Scientist: The target is a tetratricopeptide repeat protein from Cryobacterium, possibly a single domain of it: MHEWTRLAAYARQHRGKVYFDQGNFDGALADFTAAVFLREKDGADADELDSSLLAVAVVESHIAARGLPA

The starting binder is a 124-residue nanobody: EVQLLESGGGEVQPGGSLRLSCAASGFTGTIAEMSWYRQAPGKQREWVSTILDSGATEYAESVKGRFTISRDNAKNTLYLQMSSLRAEDTAVYYCATRVIYTTPGGELKVKRYWGQGTLVTVKP

The two are predicted to dock like this:
Amino acid sequence: MHEWTRLAAYARQHRGKVYFDQGNFDGALADFTAAVFLREKDGADADELDSSLLAVAVVESHIAARGLPA
Amino acid sequence: EVQLLESGGGEVQPGGSLRLSCAASGFTGTIAEMSWYRQAPGKQREWVSTILDSGATEYAESVKGRFTISRDNAKNTLYLQMSSLRAEDTAVYYCATRVIYTTPGGELKVKRYWGQGTLVTVKP
């Protein structure tokens, strides 16, 4: 297990949260998706992987709502 | 209850191809993630590939360029197209999924489900 992969997943998750708070949902989605895959590669525990997957789902709901008329 | 049923395993010569299938049934939430894992004799289970509900995919480095994961949403079926098979690909292949559901309190949670596996043997 590479420490680098674990740190990269953490960094992507963290930056994704920053992008999400800024309203950059496309950037957040890219980072949370990367975190999911890095955590799969790393064999991260269920809590970390689930957190990344839920973040993807939440961001996707915001993107879907963005396309709806007011 | 979610059930995952793998099929398509068998014996194949080196350089050959196989297509694995995993039929998902019994779910009431969103299948957010579907994956393939494999376990060779005497080794730990290893991740092979994942496809997300968005269609985004990723592969373990050992299978990139040789394996393709795909999903038929109409049939709720996951596929793994394997080509250029090698002896080291011999393993029991497992389908796995993560389903997002809402608790009675309104909280989102993830539950993981596993299939029983299908054996792939690449002859020496």
């Amino acid at each position: 297990m590479h420490e680098w992969t674990r740190l990269a997943a953490y960094a992507r998750q963290h930056r994704g949260k920053v992008y999400f708070d800024q309203g950059n949902f496309d950037g957040a989605l890219a980072d949370f998706t990367a975190a999911v895959f890095l955590r799969e590669k790393d064999g991260a525990d269920a809590d970390e992987l689930d957190s990344s997957l839920l973040a993807v789902a939440v961001v996707e709901s915001h993107i879907a709502a963005r396309g709806l008329p007011a | 209850e979610v059930q995952l049923l793998e099929s398509g395993g068998g014996e194949v010569q080196p350089g050959g191809s196989l297509r694995l299938s995993c039929a998902a049934s019994g779910f009431t939430g969103t299948i957010a993630e579907m994956s393939w894992y494999r376990q060779a004799p005497g080794k730990q289970r290893e991740w092979v590939s994942t496809i997300l509900d968005s269609g985004a995919t990723e592969y373990a480095e050992s299978v990139k360029g040789r394996f393709t994961i795909s999903r038929d949403n109409a049939k709720n079926t996951l596929y793994l197209q394997m080509s250029s098979l090698r002896a080291e690909d011999t393993a029991v292949y497992y389908c796995a999924t993560r389903v997002i559901y809402t608790t009675p309190g309104g909280e989102l949670k993830v539950k993981r489900y596993w299939g029983q596996g299908t054996l792939v043997t690449v002859k020496p």

Where do they meet?

Colleague: On a helical surface where the target's hydrophobic Phe37, Leu49, Leu53 and Leu54 lie among its charged Glu40, Lys41 and Asp50. The nanobody uses all three CDR loops and some framework. Numbering is sequential along each chain, with no antibody scheme. The structures and every gain, loss or neutral result are computed, not measured.

Scientist: In the binder's CDR2, Leu52 rests against target Phe37. What does Leu52Phe do?

Colleague: It brings a large predicted loss, and the nanobody can no longer be placed reliably. The position stays hydrophobic, so the rigid, larger ring may simply not fit.

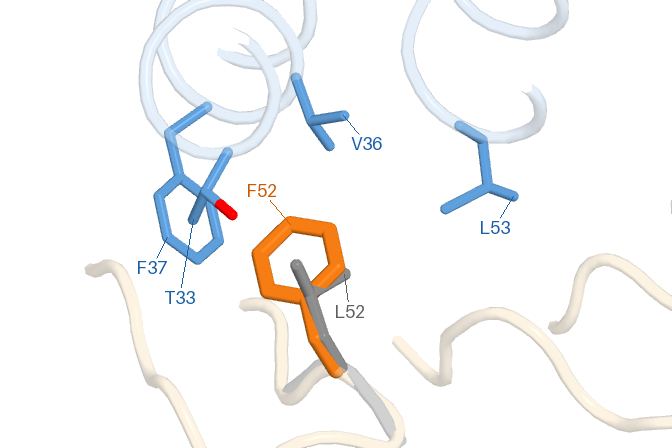
Leu52Phe overlaid on the earlier pose near target Val36, Phe37 and Leu53, with the old side chain gray, the new one orange and target residues blue. In every panel, a dashed line is a polar contact in that particular model; a bond that most other predictions lack is treated as absent in the text.

Scientist: Binder Ala56 also touches target Phe37. How about Ala56Met?

Colleague: Predicted binding is about the same, so the starting design remains the reference. Methionine reaches target Thr33 as well, but an added contact need not be an improvement.

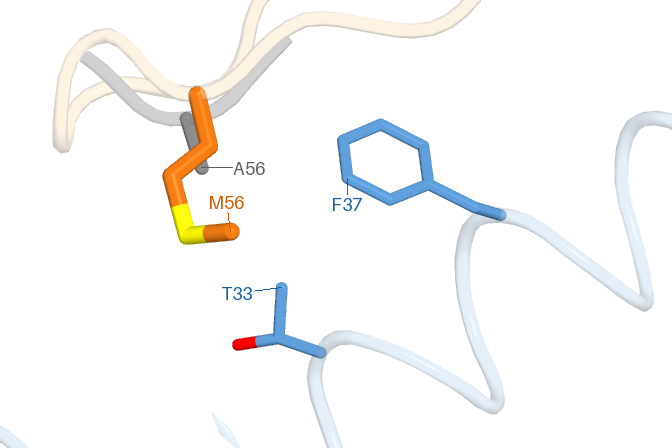
Ala56Met beside target Thr33 and Phe37.

Scientist: And Ser54Thr, where the binder's serine only grazes target Glu60?

Colleague: That candidate ranks far lower, with no dependable binding arrangement. The old contact doesn't explain this; threonine's branching might disturb the CDR2 turn.

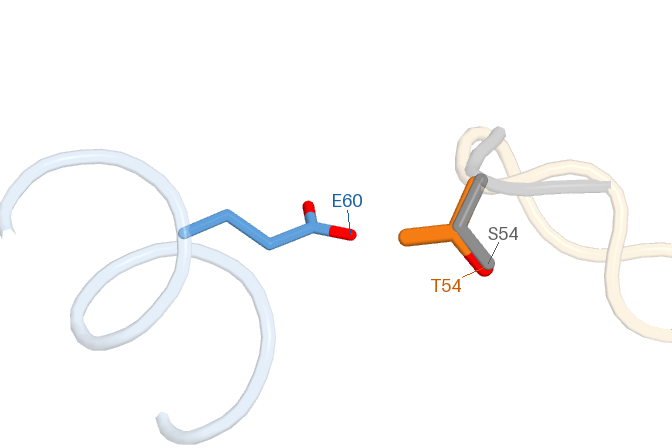
Ser54Thr overlaid on the earlier pose, near target Glu60.

Scientist: Glu33 in CDR1 lies against target Leu53 and close to target Glu40. What happens with Glu33Leu?

Colleague: It comes out ahead in the prediction and becomes the reference. Leucine keeps the Leu53 contact, and removing repulsion between neighbouring acids probably helps. Elsewhere, binder Ser35 gains a hydrogen bond to target Glu40, and binder Lys64 no longer sits near the like-charged target Lys41.

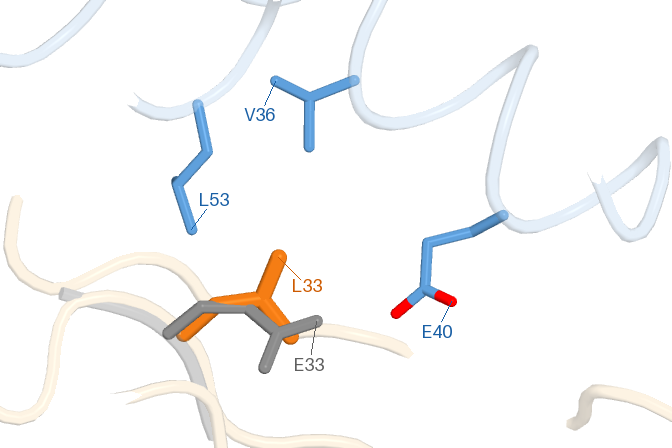
Glu33Leu among target Val36, Glu40 and Leu53.

Scientist: In this reference, binder Glu58 leans on target Phe37. What about Glu58Ser?

Colleague: The ranking hardly moves, and the reference stays. Serine still meets Phe37, which suggests the long acidic side chain is dispensable.

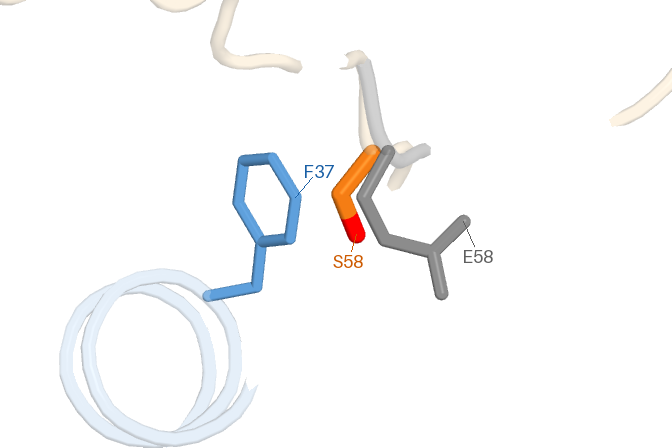
Glu58Ser next to target Phe37.

Scientist: Take Thr57Arg + Glu58Ser + Thr103Asp. Binder Thr57 skims target Phe37, Glu58 rests on it, and Thr103 in CDR3 has no lasting target contact.

Colleague: This is a predicted gain, and all three mutations carry forward. Arg57 still only skims the ring, Ser58 rests on it, and Asp103 finds no steady partner, so the contacts don't account for the result. Glu58Ser was neutral alone, and no single mutation can take the credit.

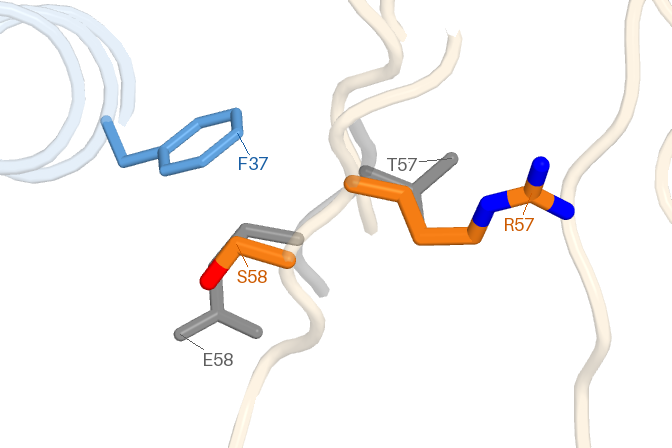
Thr57Arg and Glu58Ser beside target Phe37.

Scientist: Arg98 in CDR3 forms salt bridges with target Glu40 and Asp50 and lies along target Leu49 and Leu53. How does Arg98Lys fare?

Colleague: Predicted binding is stronger, making this the reference. Lysine keeps Asp50 and both leucines but gives up the Glu40 bridge. Binder Leu52 picks up target Val36, while binder Trp47 loses touch with target Glu40. Perhaps the smaller charged group lets the surfaces settle together better.

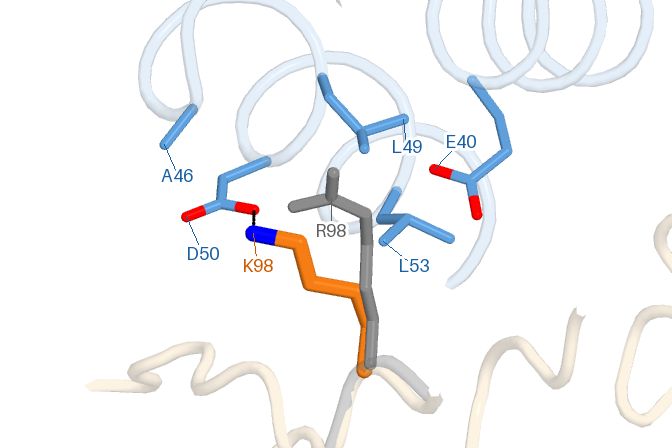
Arg98Lys among target Glu40, Leu49, Asp50 and Leu53.

Scientist: What of Arg57Lys + Leu108Asp + Arg112His? Binder Arg57 brushes target Phe37; in CDR3, Leu108 covers target Leu54 and Arg112 forms a salt bridge with target Glu40.

Colleague: It ranks lower and is set aside. Lys57 still brushes Phe37, but Asp108 scarcely reaches Leu54 and His112 has no stable contact. Binder Leu33 and Leu52 lose target Glu40 and Val36, respectively, although binder Trp47 regains Glu40 and binder Thr50 hydrogen-bonds to it. The lost bridge and lost hydrophobic cover are both plausible causes.

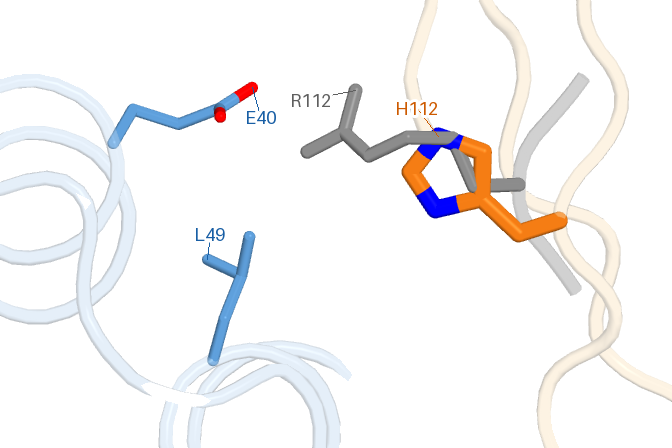
Arg112His near target Glu40 and Leu49.

Scientist: And Arg57Met alone, at that glancing contact with target Phe37?

Colleague: It is level with the reference in the prediction and isn't kept. Methionine is just as peripheral, so a positive charge seems unnecessary here.

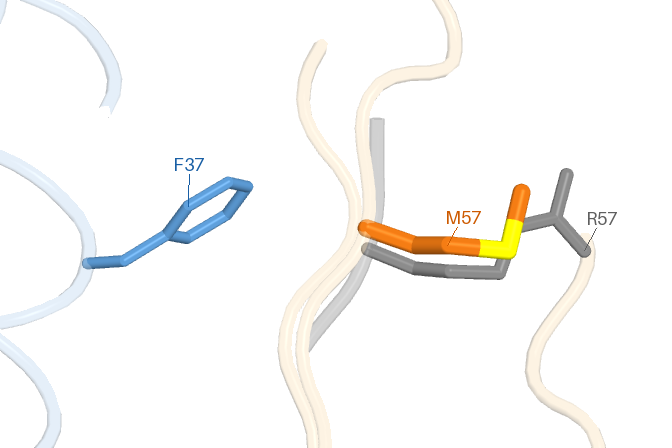
Arg57Met near target Phe37.

Scientist: Consider Ser35Tyr + Thr50Trp + Ser58Met. Binder Ser35 hydrogen-bonds to target Glu40, binder Thr50 meets both Glu40 and Phe37 of the target, and binder Ser58 touches that same ring.

Colleague: The candidate falls far behind in the prediction, and its position on the target is uncertain. Aromatic rings replacing small side chains could crowd the area around Glu40, though the effects can't be separated here.

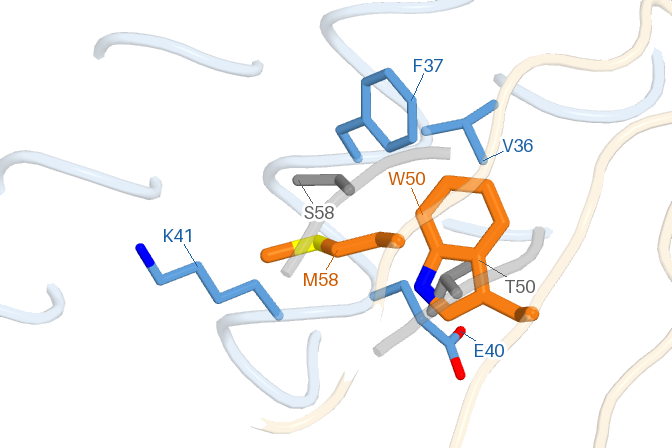
Thr50Trp and Ser58Met with target Val36, Phe37, Glu40 and Lys41.

Scientist: What if Ser35Trp alone replaces the serine bonded to target Glu40?

Colleague: Predicted binding is much weaker, and no trustworthy complex emerges. Tryptophan removes the hydroxyl and adds bulk where there is probably little room.

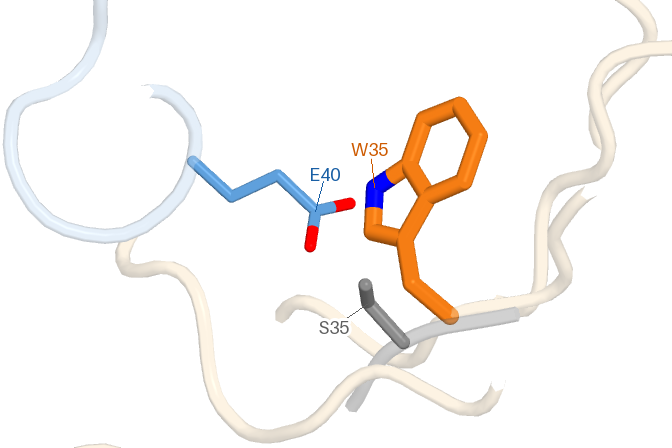
Ser35Trp beside target Glu40.

Scientist: And Ser58Met by itself, where the serine meets target Phe37?

Colleague: There is no real predicted change, so serine stays. Methionine keeps the contact, which points to Ser35Tyr, Thr50Trp or both as the likelier trouble in that earlier trio.

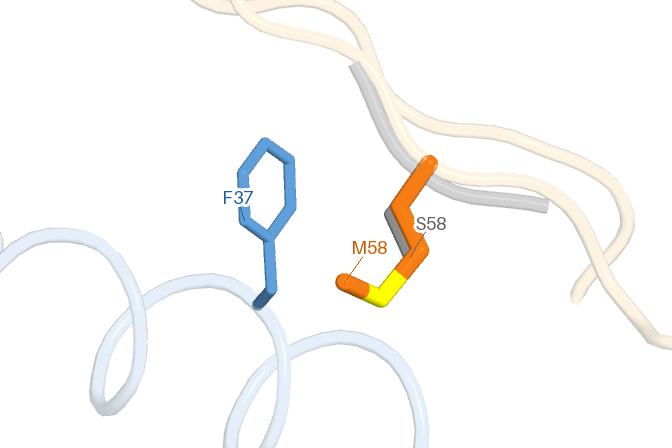
Ser58Met against target Phe37.

Scientist: Binder Ala56 still sits on target Phe37. What does Ala56Ser give?

Colleague: A near tie in the ranking, leaving the reference unchanged. Serine also touches the ring. With methionine tolerated earlier, this position seems undemanding about size and polarity.

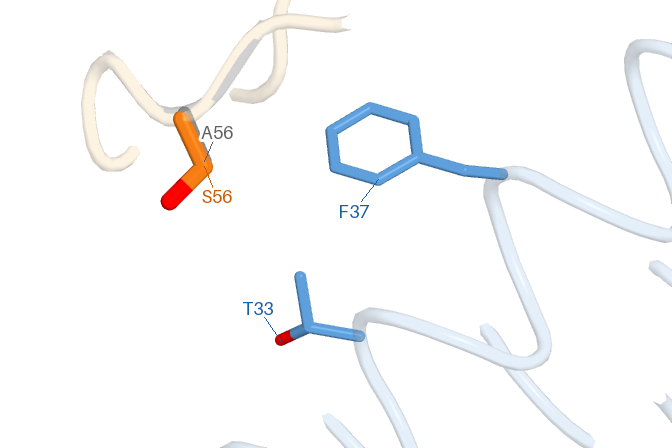
Ala56Ser beside target Thr33 and Phe37.

Scientist: How about Ser35Tyr + Ser58Leu + Leu108Glu? The old residues contact target Glu40, Phe37 and Leu54, respectively.

Colleague: The predicted loss is large, with no convincing placement. Every candidate with an aromatic residue at binder position 35 shares that fate, but putting an acid beside target Leu54 could also contribute.

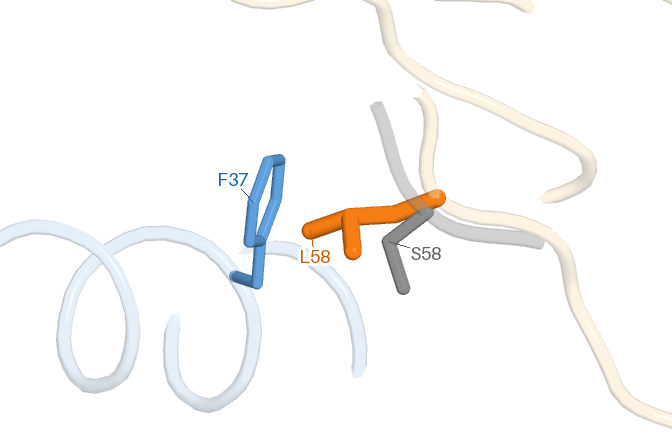
Ser58Leu overlaid on the earlier pose, beside target Phe37.

Scientist: Then Leu52Phe + Leu108Ile + Arg112Lys? Binder Leu52 now spans target Val36 and Phe37, while the other two meet target Leu54 and bridge to target Glu40, respectively.

Colleague: It ranks far below the reference, and the complex is too uncertain to read contacts from. Each swap preserves hydrophobicity or charge but alters shape. Leu52Phe is the main suspect, given its large predicted loss alone in the starting design.

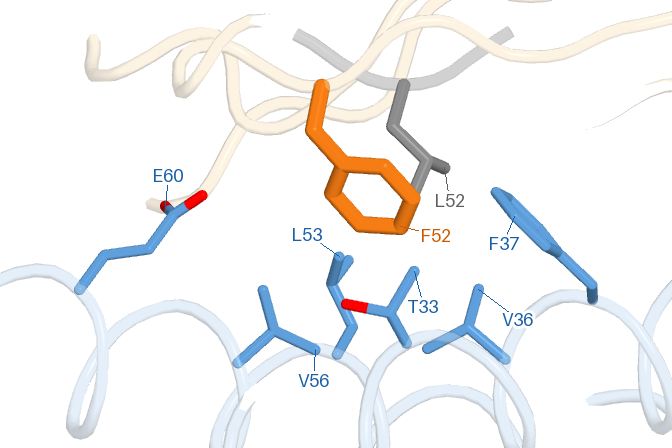
Leu52Phe among target Thr33, Val36, Phe37 and Leu53.

Scientist: Binder Thr50 is tucked against target Phe37 and Glu40. What follows from Thr50Tyr?

Colleague: Much weaker predicted binding, without a well-defined docking position. Tyrosine retains a hydroxyl, so size is the likely problem, consistent with the candidate containing Thr50Trp.

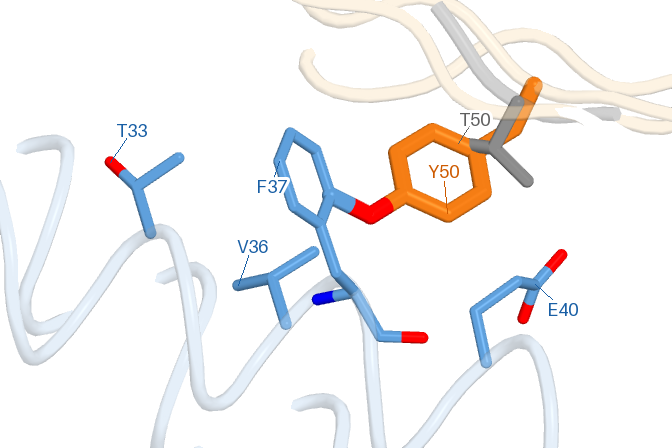
Thr50Tyr with target Thr33, Val36, Phe37 and Glu40.

Scientist: And Ser54His + Val110Arg + Arg112His? Binder Ser54 just reaches target Glu60, Val110 in CDR3 lies on target Asp50 and Leu54, and binder Arg112 pairs with target Glu40.

Colleague: It comes out far behind in the prediction. His54 hydrogen-bonds to target Thr33 and presses against it and Glu60. Arg110 forms a salt bridge with Asp50 but leaves Leu54, and His112 has no steady partner. The new contacts apparently don't repay the lost ones, though each mutation's share is unknown.

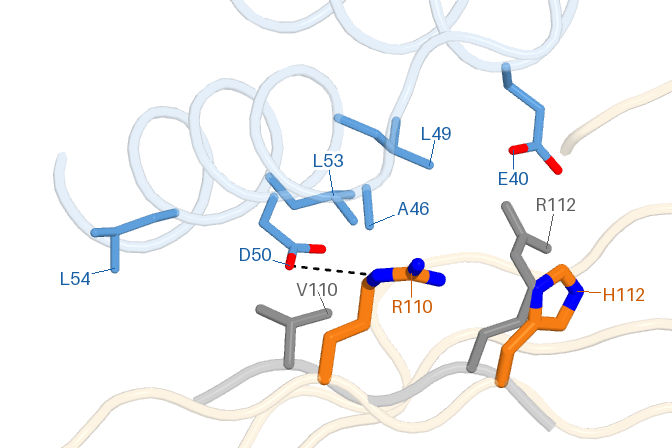
Val110Arg and Arg112His with target Glu40, Leu49, Asp50 and Leu54.

Scientist: Which candidate is best overall?

Colleague: The one carrying Glu33Leu + Thr57Arg + Glu58Ser + Arg98Lys + Thr103Asp. It ranks far higher than the start, and its interface is predicted with confidence. Its sequence is: EVQLLESGGGEVQPGGSLRLSCAASGFTGTIALMSWYRQAPGKQREWVSTILDSGARSYAESVKGRFTISRDNAKNTLYLQMSSLRAEDTAVYYCATKVIYTDPGGELKVKRYWGQGTLVTVKP

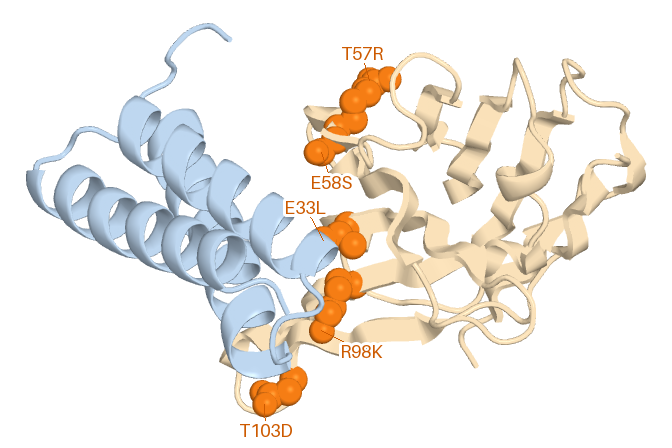
The final complex, with the target pale blue, the binder pale orange and side chains that differ from the start as orange spheres.

Scientist: So what does this target want from a binder?

Colleague: The predictions favor surrounding target Glu40 with compatible partners: hydrogen bonds from binder Ser35 and framework Tyr37, a salt bridge from binder Arg112, and leucine instead of an acid at binder position 33. At binder position 98, they prefer lysine to arginine, its chain lying on target Leu49 and Leu53 and its charge meeting target Asp50. Hydrophobic Ile100, Leu108 and Val110 in CDR3 cover target Leu54, while framework Trp47 rests on target Lys41.

Around target Phe37, they favor compact threonine at binder position 50 and leucine at 52, whereas 56, 57 and 58 accept several side chains. They disfavor aromatic rings at binder positions 35, 50 and 52, and even threonine in place of Ser54. Adding charge at 108 or 110 or replacing Arg112 also looks risky, though those mutations appear only in combinations.